# Minibinder mutations against PTS sugar transporter subunit IIA

The target is PTS sugar transporter subunit IIA from Lactobacillus.

Target sequence: MAKFTKNDIQLKVEASDCFDAIQKSADLLIASNAITENYVKEIFATYKKFGPYFVIAPGIALAHSRPSKSVRHKAISLITLKSPINFGNKENDPVFIVCVIASTNGNDHIALLKQLGQFLGIRNNIEFLKRAEGQKDVCKIVTLLNKKWEE

Starting binder: MTLEERLKKIKEKFPGFDPDDSPYSDESYSAVMGSLSAQVEEDDDLEKLEKVFKLFVEFLDELEKAYKEQ

A model of the two together, with the target as the first chain:
């Protein structure tokens, strides 16, 4: 599992389009030295080739590329958008949650997607993310994201 | 059971998955999500989101087990 900090989350972000939104989410991981700009270029290249495939559910984009040498260590960022943005996915647009997922190997890649999917698959978490703002809410999101799931 | 056999069983349960495409590629995950979204018939976005992510996590569980058990 990835260990989230407050630096991995930003709420009510303004973005001009889908590329800007992905960049702003990725900037959190660049600032923490988890990834380089080359990883963002890899995400954009995959998007330009295959379309908005990472808009995986209503309102949610999980921007990622394959495990990459442009990733220094596994990490996830999460931003919410002040105004939802169309990514070009007619079923799931508009998007208001943009995550960037970065991994160095396939097992970590699967585990990070699973960690995020378990968090985002809970209705109360999505409803909270829709209204969340300010640092108190960032801290709550960090706690929820770092929570171990029990069976 | 071999990795190949495990991946084939995953494809049977999740038809969008193609084990011959890179299973770690964004395209492979998108194909699974597209198939799951088509299977889940919900008008309410939150109910659709819950059901789709539940199935996606099940897919990721099966995939994780396949690669860890070889």
């Amino acid at each position: 599992m990835a260990k989230f900090t407050k630096n991995d989350i930003q709420l009510k972000v303004e973005a001009s389009d889908c590329f800007d939104a992905i960049q702003k989410s990725a900037d959190l991981l660049i600032a923490s030295n988890a990834i380089t700009e080359n990883y963002v270029k890899e995400i954009f290249a995959t998007y330009k080739k295959f379309g908005p495939y990472f808009v995986i559910a209503p309102g949610i984009a999980l921007a990622h590329s394959r495990p990459s040498k442009s990733v220094r260590h596994k990490a996830i960022s999460l931003i919410t958008l002040k105004s939802p943005i169309n990514f070009g996915n007619k079923e799931n647009d508009p998007v208001f949650i943009v995550c960037v997922i970065a991994s160095t190997n396939g097992n970590d890649h699967i585990a990070l997607l699973k960690q995020l999917g378990q968090f985002l698959g809970i209705r109360n978490n999505i409803e909270f993310l829709k209204r969340a703002e300010g640092q108190k809410d960032v801290c709550k999101i960090v706690t929820l994201l770092n929570k171990k799931w029990e069976e | 059971m071999t990795l190949e056999e495990r991946l084939k069983k995953i494809k049977e349960k999740f038809p969008g998955f193609d084990p011959d495409d890179s299973p770690y590629s964004d395209e492979s995950y998108s194909a699974v999500m597209g198939s799951l979204s088509a299977q889940v018939e919900e008008d309410d976005d939150l109910e659709k989101l819950e059901k789709v992510f539940k199935l996606f996590v099940e897919f990721l569980d099966e995939l994780e087990k396949a690669y860890k058990e070889q």

All structures and binding outcomes here are computed predictions, with no experiment behind them.

## Helix 2 and the start of helix 3

Met33Phe, in the binder's second helix, is predicted to be helpful. Methionine packs only against target Ile56, whereas the ring also reaches Tyr53 and His64, probably covering this partly aromatic surface more fully. This design becomes the reference for the next step.

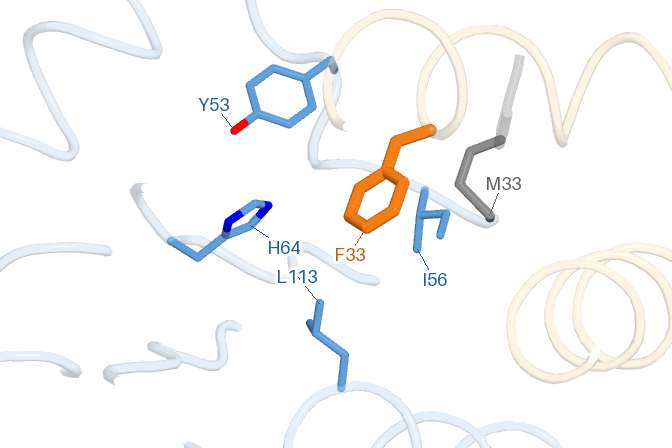
Met33Phe, with the old side chain in gray, the new one in orange, and target Tyr53, Ile56, His64 and Leu113 in blue. In every panel, a dashed line is a polar contact in that particular model; the text goes by what most predictions agree on, which may be fewer bonds.

Glu47Asp + Leu49Ile + Glu50Gln is also predicted to be helpful and becomes the reference. The salt bridge to target Arg123 passes from binder position 50 to Asp47, while Ile49 adds target Pro58 to its packing on Ala57, Ile60 and Ile126. Either change could contribute.

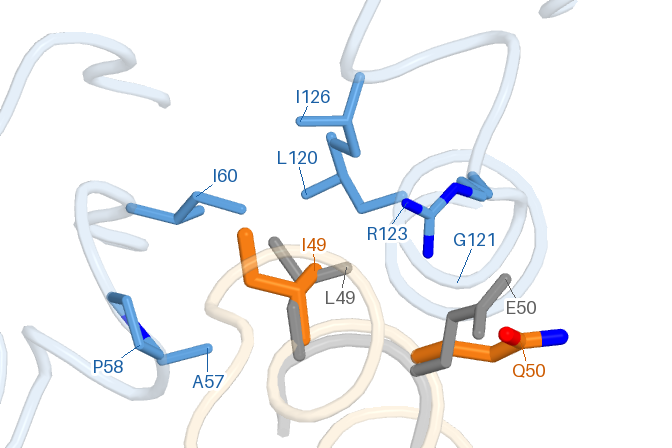
Leu49Ile and Glu50Gln near target Pro58, Ile60, Gly121 and Arg123.

## The length of helix 3

The prediction for Glu58Lys is harmful. Neither side chain makes steady contact with the target, so direct interactions do not explain the result. Elsewhere, binder Ser37 loses its hydrogen bond to the backbone of target Ile56.

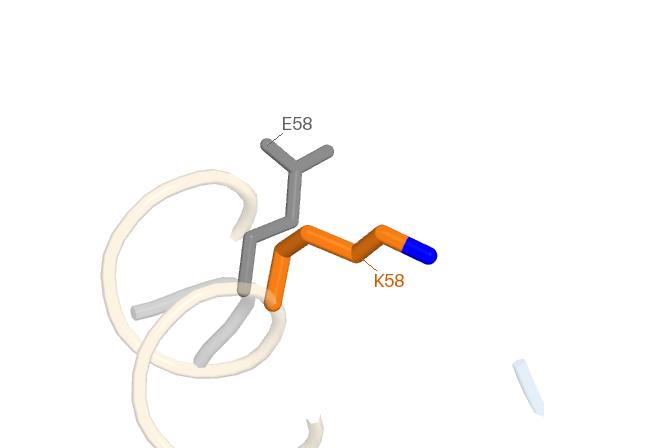
Glu58Lys, with no target residue close enough to show.

Phe53Leu + Leu60Val + Glu64Pro is likewise predicted to be harmful. Leu53 gives up target Ala57, Ile60, Leu62 and Gly117, and Val60 no longer reaches Ile110. Pro64 forfeits the salt bridge to target Lys114 and may distort the helix. The step does not separate these effects.

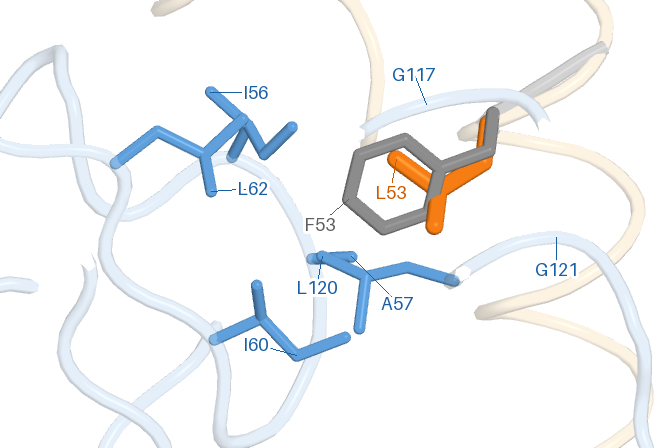
Phe53Leu among target Ile56, Ile60, Leu62 and Leu120.

## The loop, helix 2 and their neighbors

Tyr24Arg + Leu36Val + Glu64Asp is predicted to be harmful. Arg24, in the loop before helix 2, only grazes the target, and Val36 loses a marginal contact. Asp64 still pairs with target Lys114 but leaves Ile110. Binder Asp26 and Glu27 lose salt bridges to target Arg66 and Lys49, suggesting that this edge of the interface shifts.

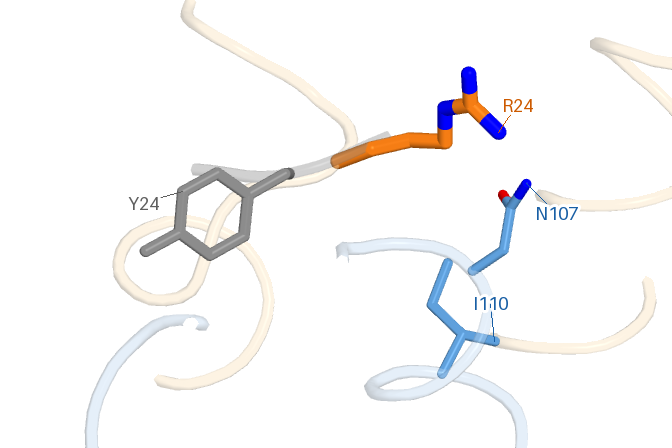
Tyr24Arg near target Asn107 and Ile110, with the old binder overlaid on the new pose.

Tyr24Phe + Ser37Pro + Ile49Leu has a harmful predicted effect, although Phe24 gains packing on target Gly106 and Ile110. Proline cannot donate the hydrogen bonds that Ser37 makes to target Asn92 and the Ile56 backbone, and Leu49 lets go of Pro58. These losses may outweigh the gain.

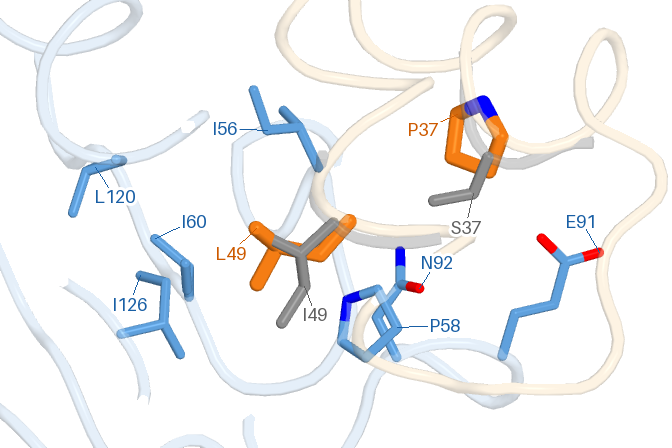
Ile49Leu and Ser37Pro beside target Ile56, Pro58, Ile60 and Asn92.

Ser30Ile + Ile49Phe + Val52Asn is predicted to be very harmful, and no reliable complex emerges. In the reference, Ser30 lies against target Phe50 and Tyr53, while Ile49 and Val52 meet the hydrophobic strand around Ala57. Added bulk could crowd these sites, and asparagine could bury an unpaired polar group.

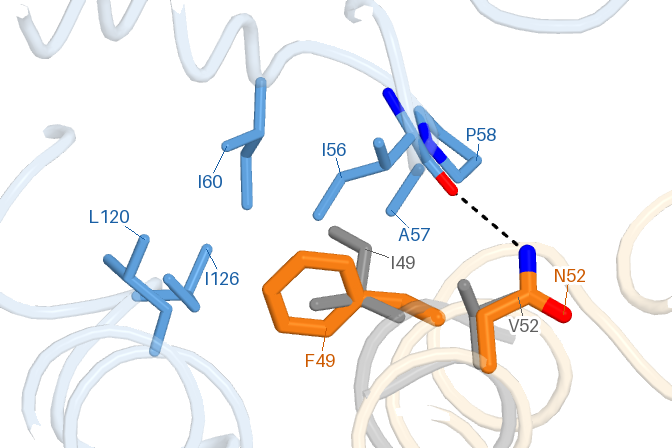
Ile49Phe and Val52Asn with target Ile56, Ala57, Pro58 and Ile60.

Glu27Tyr + Asp47Gln + Leu60Pro is also predicted to be very harmful, leaving the binder's placement uncertain. It removes the charges that pair with target Lys49 and Arg123. It also puts proline inside helix 3, where leucine packs on target Ile110, Leu113 and Lys114, so a disrupted helix is one plausible cause.

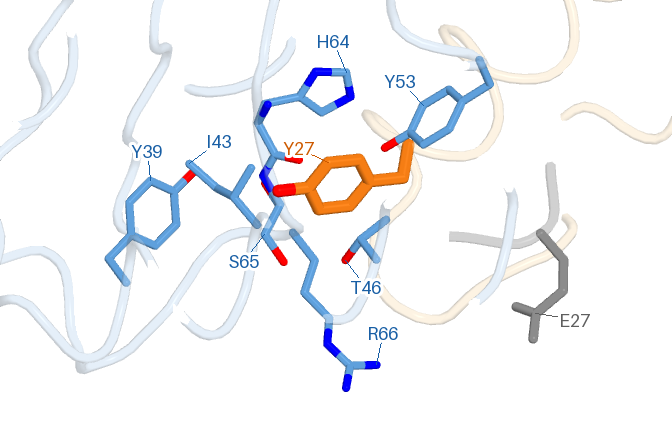
Glu27Tyr overlaid on the reference pose, near target Thr46, Tyr53, His64 and Arg66.

## The middle of helix 3

For Phe56Glu + Val57Ala, the predicted effect is very harmful. Phe56 covers target Ile56, Leu62, Leu113 and Gly117, of which glutamate retains only Leu113. Ala57 leaves target Gly117 and Gln118 and merely brushes Ile110 and Leu113, suggesting a displaced helix. A carboxylate probably suits this nonpolar patch poorly.

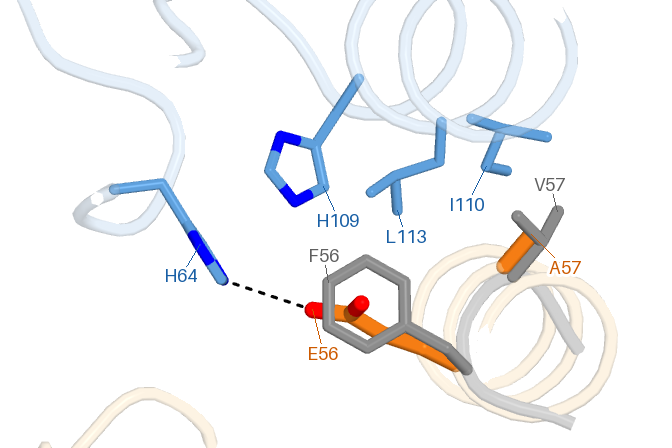
Phe56Glu and Val57Ala near target Ile110 and Leu113, with the old binder overlaid on the new pose.

Gly34Asp + Phe56Asn + Leu60Phe is predicted to be harmful. Position 34 stays peripheral, and Phe60 keeps leucine's partners, but Asn56 is left with only a glancing contact to target Ile56. As in the previous step, lost hydrophobic packing at binder position 56 is a likely contributor.

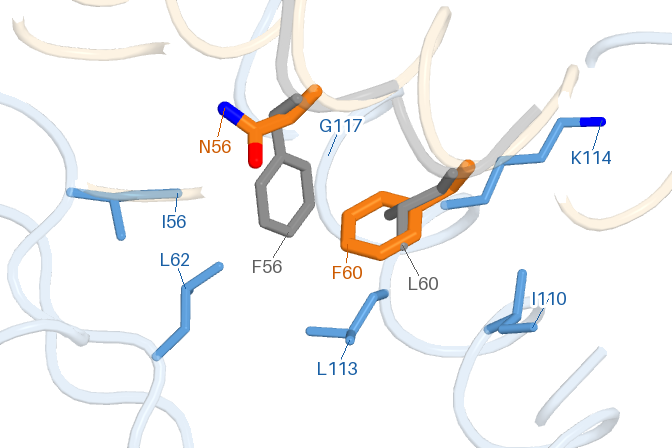
Leu60Phe and Phe56Asn with target Ile56, Leu62, Ile110 and Leu113.

## The strand-facing surface and its rim

Asp45Lys is predicted to be harmless, with no appreciable change. Aspartate rests on target Pro58, while lysine has no lasting partner, so this contact appears dispensable. The reference is kept.

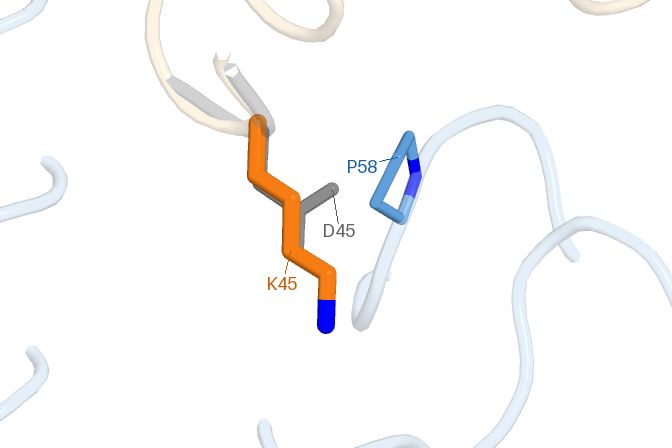
Asp45Lys beside target Pro58.

Phe33Arg + Phe53Met is harmful in the prediction. Arg33 hydrogen-bonds to target His64 but abandons Ile56 and Leu113, and Met53 retains only target Ile60, Leu120 and Gly121. The new bond apparently cannot offset thinner packing at both sites.

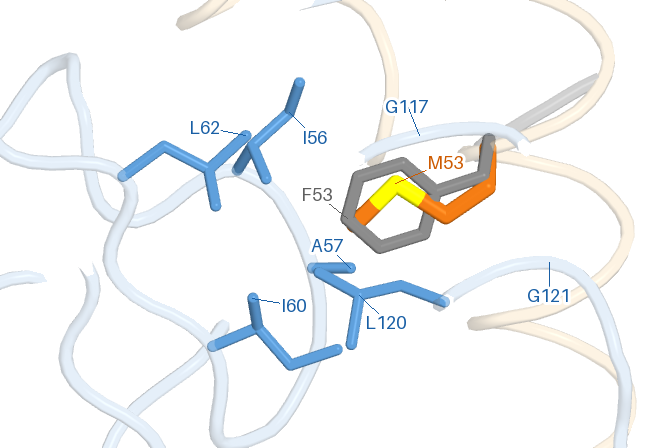
Phe53Met among target Ile56, Ile60, Leu62 and Leu120.

Tyr29Phe + Phe53Leu is predicted to be harmless, about level with the reference, which stays. Leu53 sheds the same contacts as before, while Phe29 adds target Leu113 to its packing on His109. Either the gain compensates or leucine is adequate here, so the earlier setback involving Phe53Leu cannot be assigned to it alone.

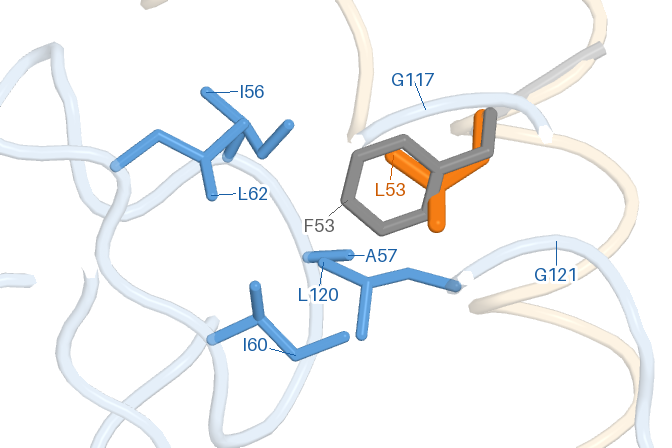
Phe53Leu with target Ile56, Leu62, Leu120 and Gly121.

## Contacts around target Arg123 and Ile110

Asp47Gly + Lys48Arg + Leu63Phe is predicted to be harmful. Gly47 cannot pair with target Arg123, and Arg48, though still positive, loses the salt bridge to target Glu91. Phe63 stays on target Ile110. The missing ion pairs may be responsible, as may glycine's tendency to loosen helices.

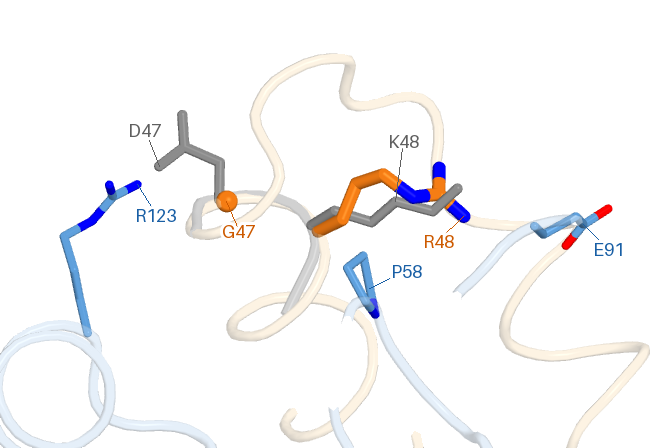
Lys48Arg and Asp47Gly near target Pro58, Glu91 and Arg123.

Asp44Gly + Gln50Phe is predicted to be very harmful. Phe50 gains packing on target Gly121 and Ile122, but Gly44 loses the salt bridge to Arg123. Far away, binder Asp26 and Glu27 lose their salt bridges too, which suggests a wider rearrangement.

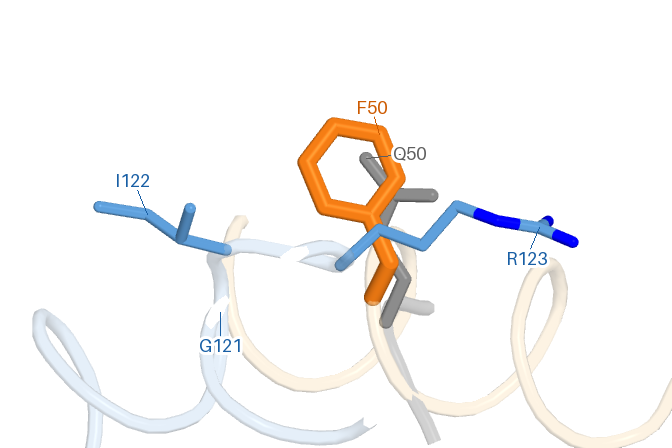
Gln50Phe beside target Gly121, Ile122 and Arg123.

Tyr24Asp + Leu63Ile is predicted to be helpful and becomes the reference. Tyrosine only skims target Arg66 and Pro67, whereas Asp24 hydrogen-bonds to the backbone of target Gly106, and binder Pro23 now packs on Gly106 and Ile110. Ile63 keeps its contact with target Ile110. A better-seated loop is a plausible explanation, though neither mutation is tested alone.

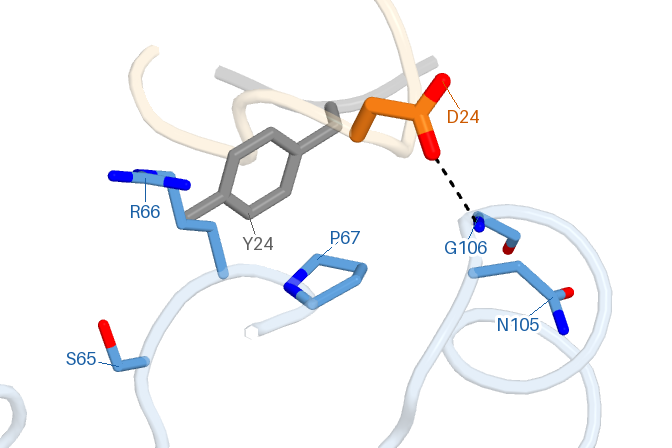
Tyr24Asp near target Arg66, Pro67, Asn105 and Gly106.

## The whole interface

The best design carries Tyr24Asp + Met33Phe + Glu47Asp + Leu49Ile + Glu50Gln + Leu63Ile. Its interface is confidently modelled and is predicted to be far better than the starting one.

Final binder: MTLEERLKKIKEKFPGFDPDDSPDSDESYSAVFGSLSAQVEEDDDLDKIQKVFKLFVEFLDEIEKAYKEQ

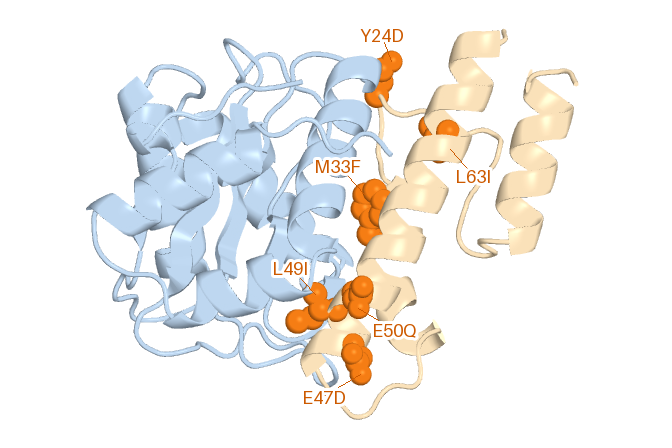
The final complex, with the target in pale blue, the binder in pale orange, and mutated side chains as orange spheres.

The predictions favor a hydrophobic center over the target's Ile56–Leu62 strands and Ile110–Gly121 helical surface. It is built from aromatic rings at binder positions 33 and 56, a large nonpolar residue at 53, and aliphatic side chains at 49, 52, 57, 60 and 63. Only Phe33 has its benefit shown in isolation.

Around this center, the favored designs place binder Asp44 and Asp47 against target Arg123, Lys48 against target Glu91, and Asp61 and Glu64 against target Lys114. Small polar residues at binder positions 24, 26 and 37 supply hydrogen bonds, while position 45 tolerates a charge reversal.

The predictions disfavor lysine at binder position 58, and combinations that put polar residues into the hydrophobic center, proline into the helices, or glycine in place of the aspartates facing target Arg123.